Scientist: The target is a sugar phosphotransferase from Bacillota, formally protein-Npi-phosphohistidine-sugar phosphotransferase: MGQLVRTELMDLNLKATDRTSVIRELTQLLDKEGCLFSQDGFLQDVFKREETGNTAVGFGVAIPHGKSPAVKEAAVVFGRSEAGIDWEAFDGSPVHTVFLLAVPDQQASNEHLKILAMLSRALINEEFRQELSEAKTKAEILGILEKVTQ

The starting design is a 63-residue minibinder: SKEEKIEEIIEELEEKKDELVEKYNELREEGGDEEEEEEVFEEIEAYQIRIEFLKQQMKILMQ

Here is the predicted structure of the unmutated complex.
């Protein structure tokens, strides 16, 4: 899991303002880093998963994800939007922080759930959220995320 | 009141989460449908976060 989070998989100034465009923007980082066999294949799987349940979870955070044969190696992509993203969140508020999870289809089925659970539990922690919101560099964010992903 | 509305939403979400937990336990005991098991687990996690968010809003309002 030491390679799960990387500064190359971070975008601290997301340009897109809607769910679909943000997921496309973040997926480009995965492709650049060689994490995908197919960008389009991964996108299809993420959008299919989003249709079964909205991944905006509260606190201004969304966790779109896909377990896909198009994924070469597991990765977490971090995105931040100062302006906010329309994710149709249950509380009506915009999303400012996005974690895009990419998981290979060949991994044990519970590995995807372990990553999701670790991230979800970290987000409930107010101190963790405050540290993330105050971080200004990719290196600072990496340090914060490595504490919860080990 | 705002507090009453938030409490009602929390109760509704907890009830839905409890139903999903029951379904998850049944799927685990039966085995054989990993895709459905994963979907239900993901929904449970989403409900837990949403409930915690609302509980934190309640703390603020109780001041």
């Amino acid at each position: 899991m030491g390679q799960l989070v990387r500064t190359e998989l971070m975008d601290l100034n997301l340009k897109a303002t809607d769910r679909t465009s943000v997921i496309r923007e973040l997926t480009q980082l995965l492709d650049k880093e060689g994490c995908l066999f197919s960008q389009d294949g991964f996108l299809q799987d993420v959008f299919k998963r989003e249709e079964t349940g909205n991944t905006a979870v509260g606190f201004g955070v969304a966790i779109p994800h896909g377990k896909s044969p198009a994924v070469k190696e597991a990765a977490v992509v971090f995105g931040r939007s100062e302006a906010g993203i329309d994710w149709e969140a249950f509380d009506g508020s915009p999303v400012h922080t996005v974690f895009l999870l990419a998981v290979p289809d060949q991994q044990a089925s519970n590995e995807h759930l372990k990553i999701l659970a670790m991230l979800s539990r970290a987000l409930i922690n107010e101190e963790f959220r405050q540290e993330l919101s105050e971080a200004k560099t990719k290196a600072e964010i990496l340090g914060i995320l490595e504490k919860v992903t080990q | 009141s705002k507090e009453e509305k938030i409490e009602e939403i929390i109760e509704e979400l907890e009830e839905k989460k409890d139903e999903l937990v029951e379904k998850y336990n049944e799927l685990r005991e039966e085995g054989g449908d990993e895709e459905e098991e994963e979907e239900v687990f993901e929904e449970i996690e989403a409900y837990q976060i949403r409930i915690e968010f609302l509980k934190q809003q309640m703390k603020i309002l109780m001041q």

What is the site like?

Colleague: The target offers a hydrophobic surface, including V57, F59, F90, L113, L116 and I124, beside a polar, basic cluster of R49, H65, K67 and H112. The binder's second helix lies across both. All structures and binding effects here are computed predictions, not measurements.

Scientist: Each round changes the template, our best design so far. First is F41I/F53M. Binder F41 touches target L113, and binder F53 touches target F59, F90 and D91. Would this variant lose grip?

Colleague: Yes, its predicted grip loosens, and it has no reliable pose. Either ring could matter, since both go together.

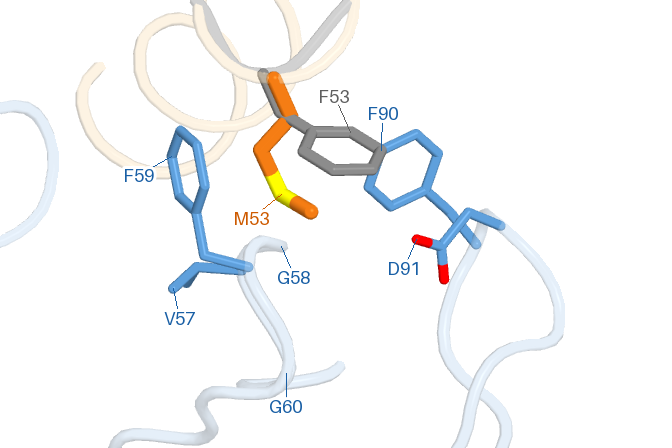
F53M is overlaid on the earlier pose, with the old side chain gray, the new one orange, and target residues including F59, F90 and D91 blue. Each close-up shows one of several predicted models, with close polar atoms joined by dashes; the text counts only contacts that most of the models share.

Scientist: Binder I49 rests against target V57, F59, S120 and I124, and binder E52 also meets I124. Would I49G/E52A disrupt binding?

Colleague: Yes, predicted binding suffers, and the placement is uncertain. Glycine probably removes packing and weakens the helix, though E52A may contribute.

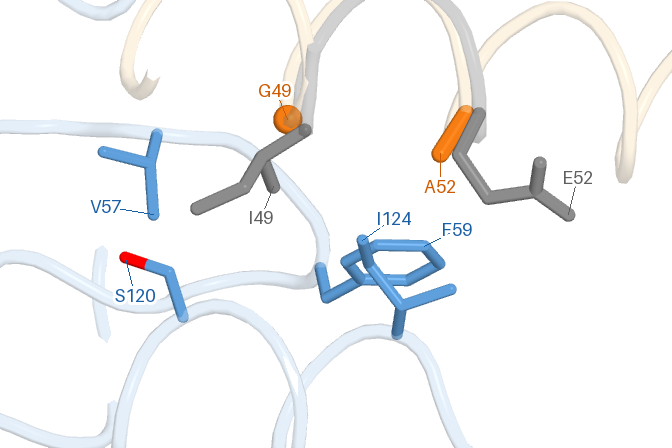
I49G/E52A is overlaid on the earlier pose near target V57, F59, S120 and I124.

Scientist: Is F53M alone, replacing the ring beside target F59 and F90, an improvement?

Colleague: No, it's a predicted step backward, again without a dependable pose. Flexible methionine apparently cannot replace a flat ring among these aromatic neighbors.

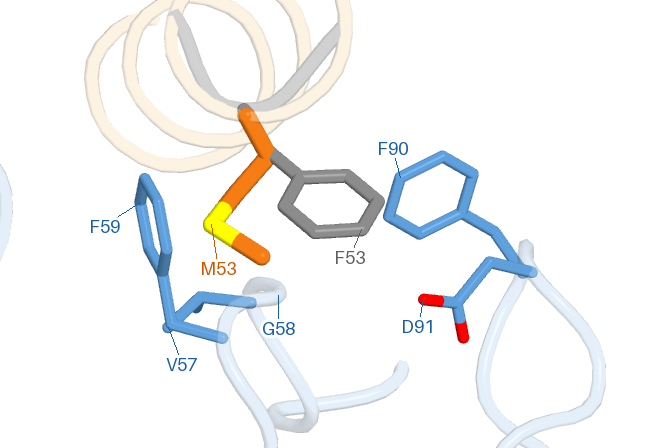
F53M is overlaid on the earlier pose beside target V57, F59 and F90.

Scientist: Binder A46 only grazes target V57. Is A46M better, worse or a tie?

Colleague: Far better in the prediction, so it becomes the template. Methionine lies against target T55 and V57, probably filling space that alanine leaves empty.

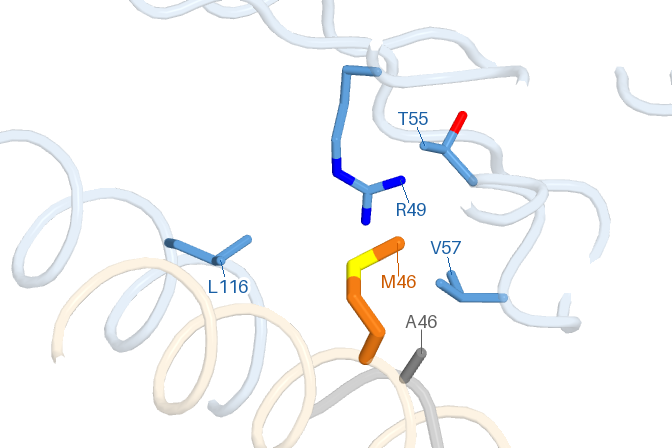
A46M is shown with target R49, T55, V57 and L116.

Scientist: Binder E52 touches target I124, while binder F53 meets target G58, F59, F90 and D91. Would E52K/F53I lose grip?

Colleague: Yes, its modelled grip loosens sharply. Lysine still meets target I124, but isoleucine sits against V57, G58 and F59 without reaching F90 or D91. Losing the ring is a plausible cause, given F53M, though the charge reversal may also cost something.

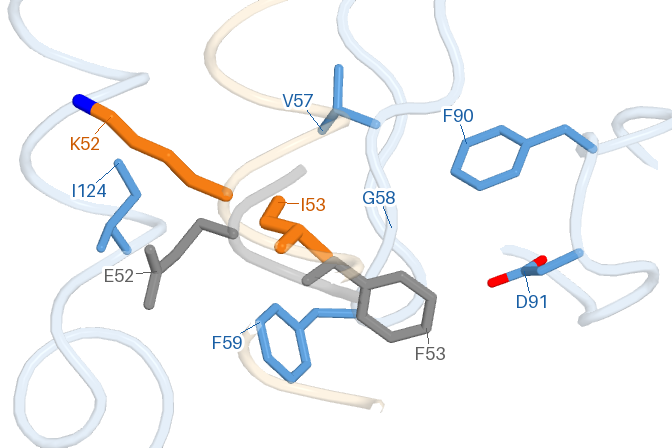
E52K/F53I is shown with target V57, F59, F90 and I124.

Scientist: L13, on the binder's first helix, has no lasting target contact. Would L13F disrupt binding?

Colleague: No, it enhances predicted binding and joins the template. The larger side chain reaches target F90, apparently letting the first helix extend the hydrophobic interface.

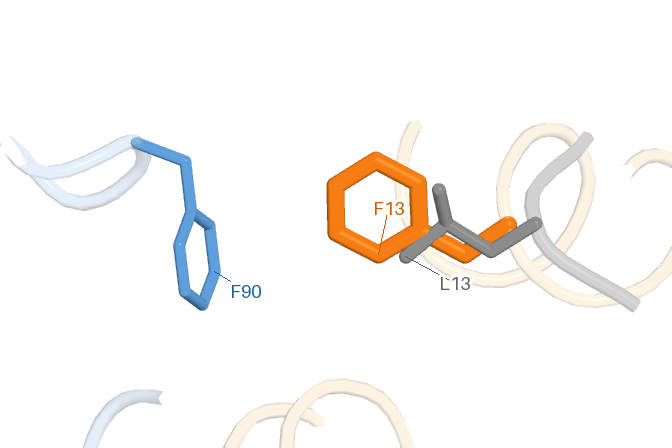
L13F is shown beside target F90.

Scientist: Binder F13 now touches target F90, and binder E38 forms a salt bridge with target K67 and touches L113. Is F13V/E38K an improvement?

Colleague: No, it's a large predicted step backward, with no trustworthy pose. Valine probably falls short of target F90, and lysine may repel K67, but this round cannot separate them.

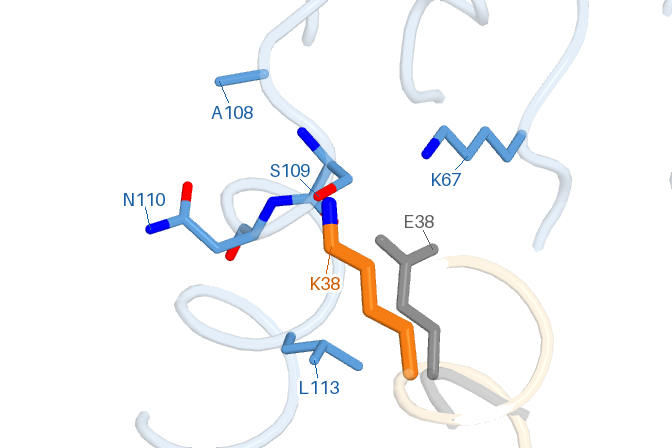
E38K is overlaid on the earlier pose near target K67, S109 and L113.

Scientist: Binder E42 pairs with target R49, hydrogen-bonds to H65 and touches L116. Binder Q56 hydrogen-bonds to target R129. How would you tag E42K/Q56E: better, worse or tie?

Colleague: Far worse, as computed, and no clear pose emerges. A positive charge facing target R49 is the likelier problem, though it isn't tried alone.

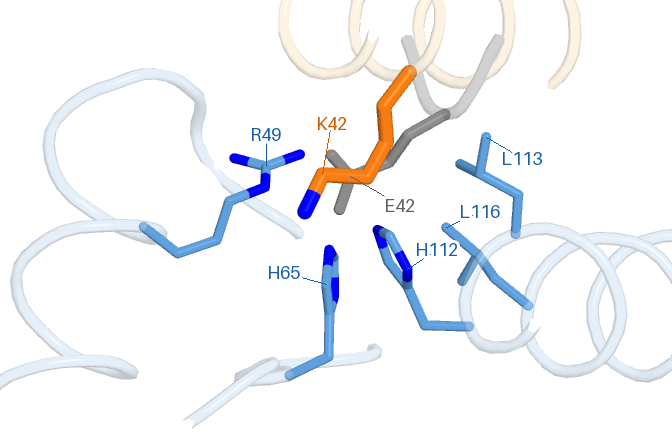
E42K is shown with target R49, H65, H112 and L116.

Scientist: Binder E42 has that salt bridge to target R49. Binder R50 hydrogen-bonds to the target backbone at N54 and A56 and touches V57 and F90. Would E42D/R50K lose grip?

Colleague: No, its predicted grip tightens, and both changes enter the template. Aspartate keeps the bonds to target R49 and H65 and adds one to H112. Lysine retains arginine's partners except A56. The shorter acid may fit the polar cluster better, but the credit belongs to the pair.

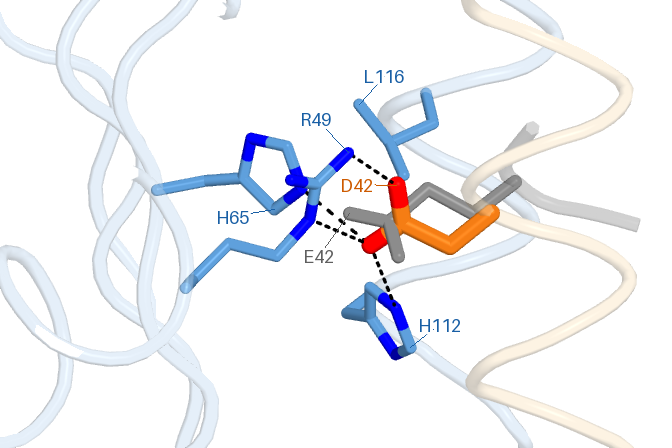
E42D is shown with target R49, H65, H112 and L116.

Scientist: Binder F41 leans on target L113, while binder Q57 has no consistent partner. Is F41E/Q57I an improvement?

Colleague: No, it's a major predicted setback. Glutamate still touches target L113 and isoleucine meets F59, but the pose shifts, and binder F53 loses target F90 and D91. A charge may be poorly suited to lying against leucine.

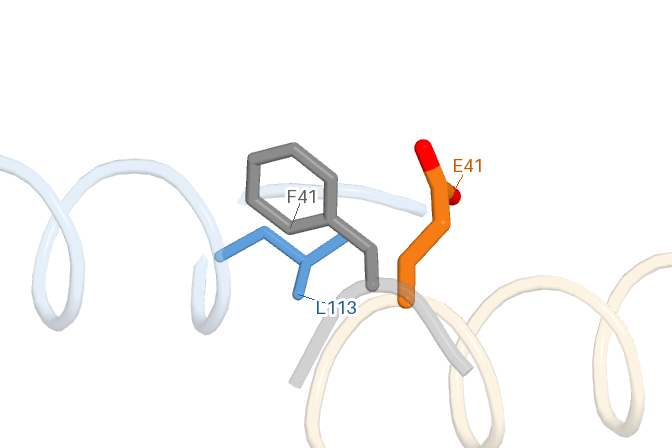
F41E is shown beside target L113.

Scientist: Neither V21 nor M62 of the binder steadily touches the target. Is V21A/M62R better, worse or a tie?

Colleague: A predicted tie, so the template stays. Neither replacement engages the target, which probably explains the tolerance.

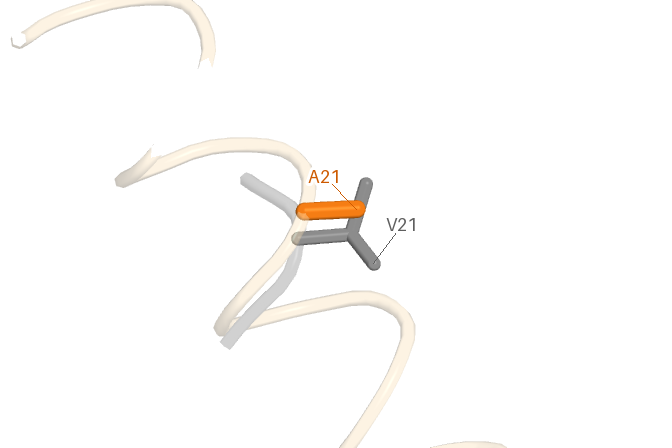
V21A is shown with no target residue close enough to draw.

Scientist: Would Q57I alone, at a binder position lacking a stable contact, disrupt binding?

Colleague: Yes, modelled binding weakens. Isoleucine finds no regular partner either, so the contacts don't explain it. The larger loss with F41E/Q57I suggests that F41E does its own harm.

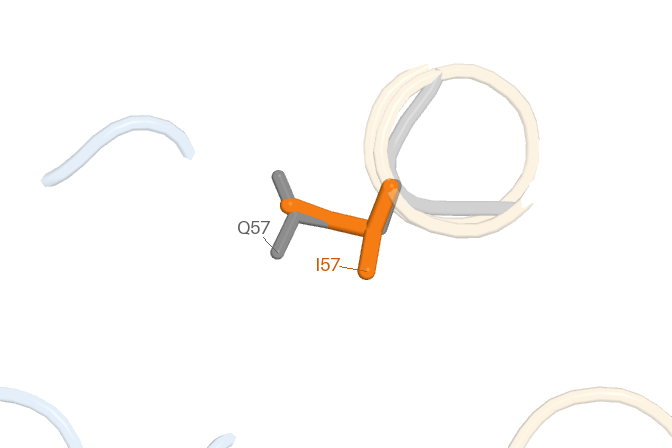
Q57I is shown with no target residue near enough to include.

Scientist: Binder E45 hydrogen-bonds to target S120, and binder L54 touches target F90. Would E45M/L54A lose grip?

Colleague: No, its grip is expected to tighten, and the template takes both. Methionine settles against target L113, L116 and A117. Alanine still touches F90, which binder I9 now reaches too. Nonpolar packing probably suits that target helix, though the smaller residue at 54 may also help.

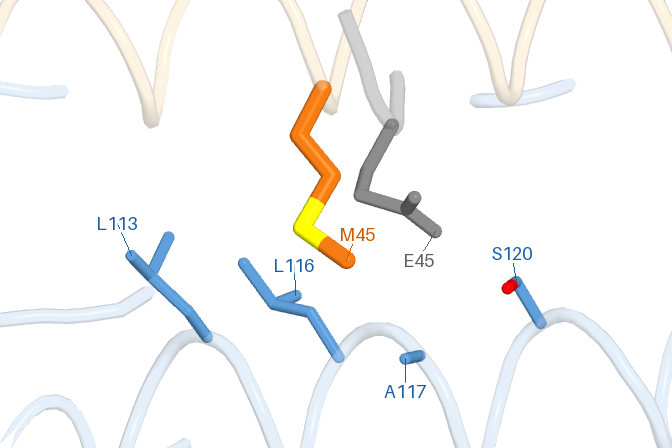
E45M is shown with target L113, L116, A117 and S120.

Scientist: Binder E38 now pairs with target K67 and hydrogen-bonds to H112, while binder Q56 touches target F59 and I124. Would E38D/Q56E disrupt binding?

Colleague: No, predicted binding looks undisturbed, and the template stays. Aspartate loses target H112 but keeps the K67 salt bridge, perhaps the more important contact. Binder E56 packs as glutamine does, which further implicates E42K in the earlier pair.

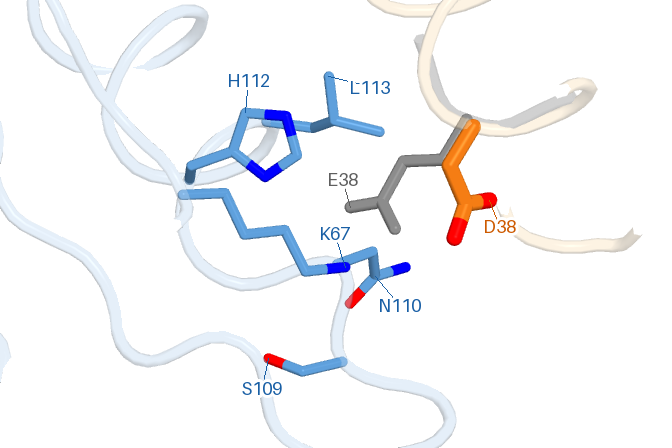
E38D is shown with target K67, H112 and L113.

Scientist: Binder E38 bridges to target K67, and binder K50 bonds to the target's N54 backbone and touches V57 and F90. Is E38D/K50Y an improvement?

Colleague: No, it's a big step backward in the prediction. The salt bridge survives, and tyrosine keeps target N54 and V57 but loses F90. Binder M45 also loses target L116. Since E38D is tolerated in the previous round, I suspect the rigid ring fits poorly here.

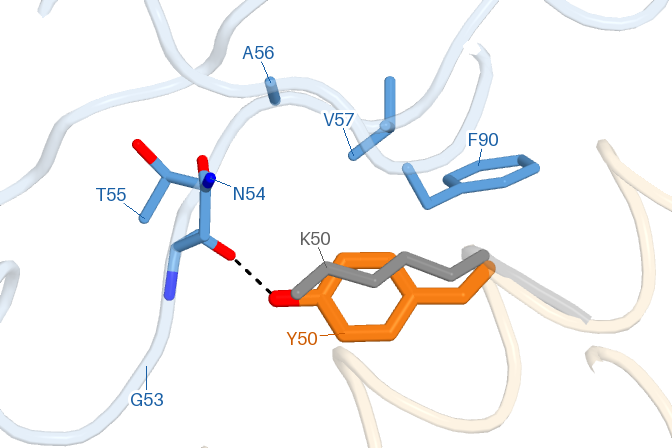
K50Y is shown with target N54, A56, V57 and F90.

Scientist: Binder F53 now nestles among target V57, G58, F59, S120, L123 and I124. Is F53Y better, worse or a tie?

Colleague: Far worse, as modelled. Tyrosine hydrogen-bonds to the target's L123 backbone and reaches R129, but loses S120 and I124. The new bond probably doesn't repay the cost of fitting a hydroxyl into a snug, mostly nonpolar pocket.

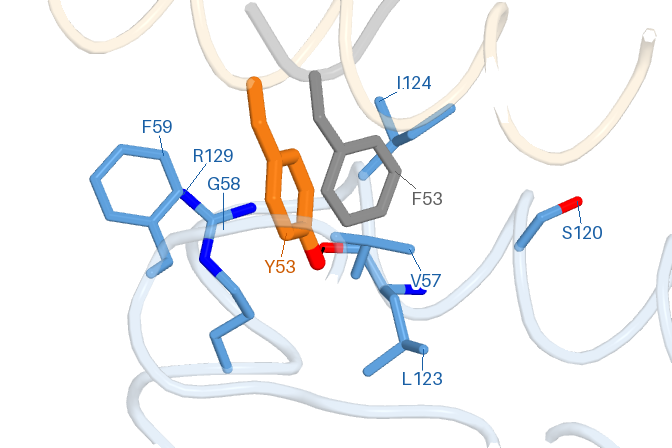
F53Y is shown with target F59, S120, L123, I124 and R129.

Scientist: Which design comes out best?

Colleague: The one carrying L13F/E42D/E45M/A46M/R50K/L54A, which has a confidently modelled interface and is predicted to bind far better than the start: SKEEKIEEIIEEFEEKKDELVEKYNELREEGGDEEEEEEVFDEIMMYQIKIEFAKQQMKILMQ

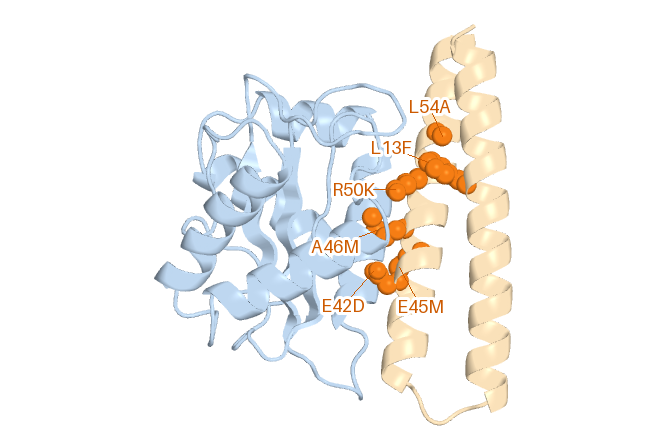
The final complex is shown with the target pale blue, the binder pale orange, and side chains that differ from the start as orange spheres.

Scientist: So what does this target want from a binder?

Colleague: The predictions favor a hydrophobic helix face, with phenylalanine at 53 and isoleucine at 49 around target V57, methionine at 46 reaching target T55, and binder F41 and M45 covering target L113. Phenylalanine at 13 adds packing against target F90, where alanine suffices at binder position 54.

They also favor acids at binder positions 38 and 42, facing target K67 and R49, and a flexible, basic residue at 50 that reaches the target backbone. Glutamine at 57, which ends up hydrogen-bonded to target D91, is preferred to isoleucine.

They argue against replacing binder F53, even with tyrosine. On the weaker evidence of paired changes, they also disfavor lysine at 38 or 42, glutamate at 41, glycine at 49 and tyrosine at 50.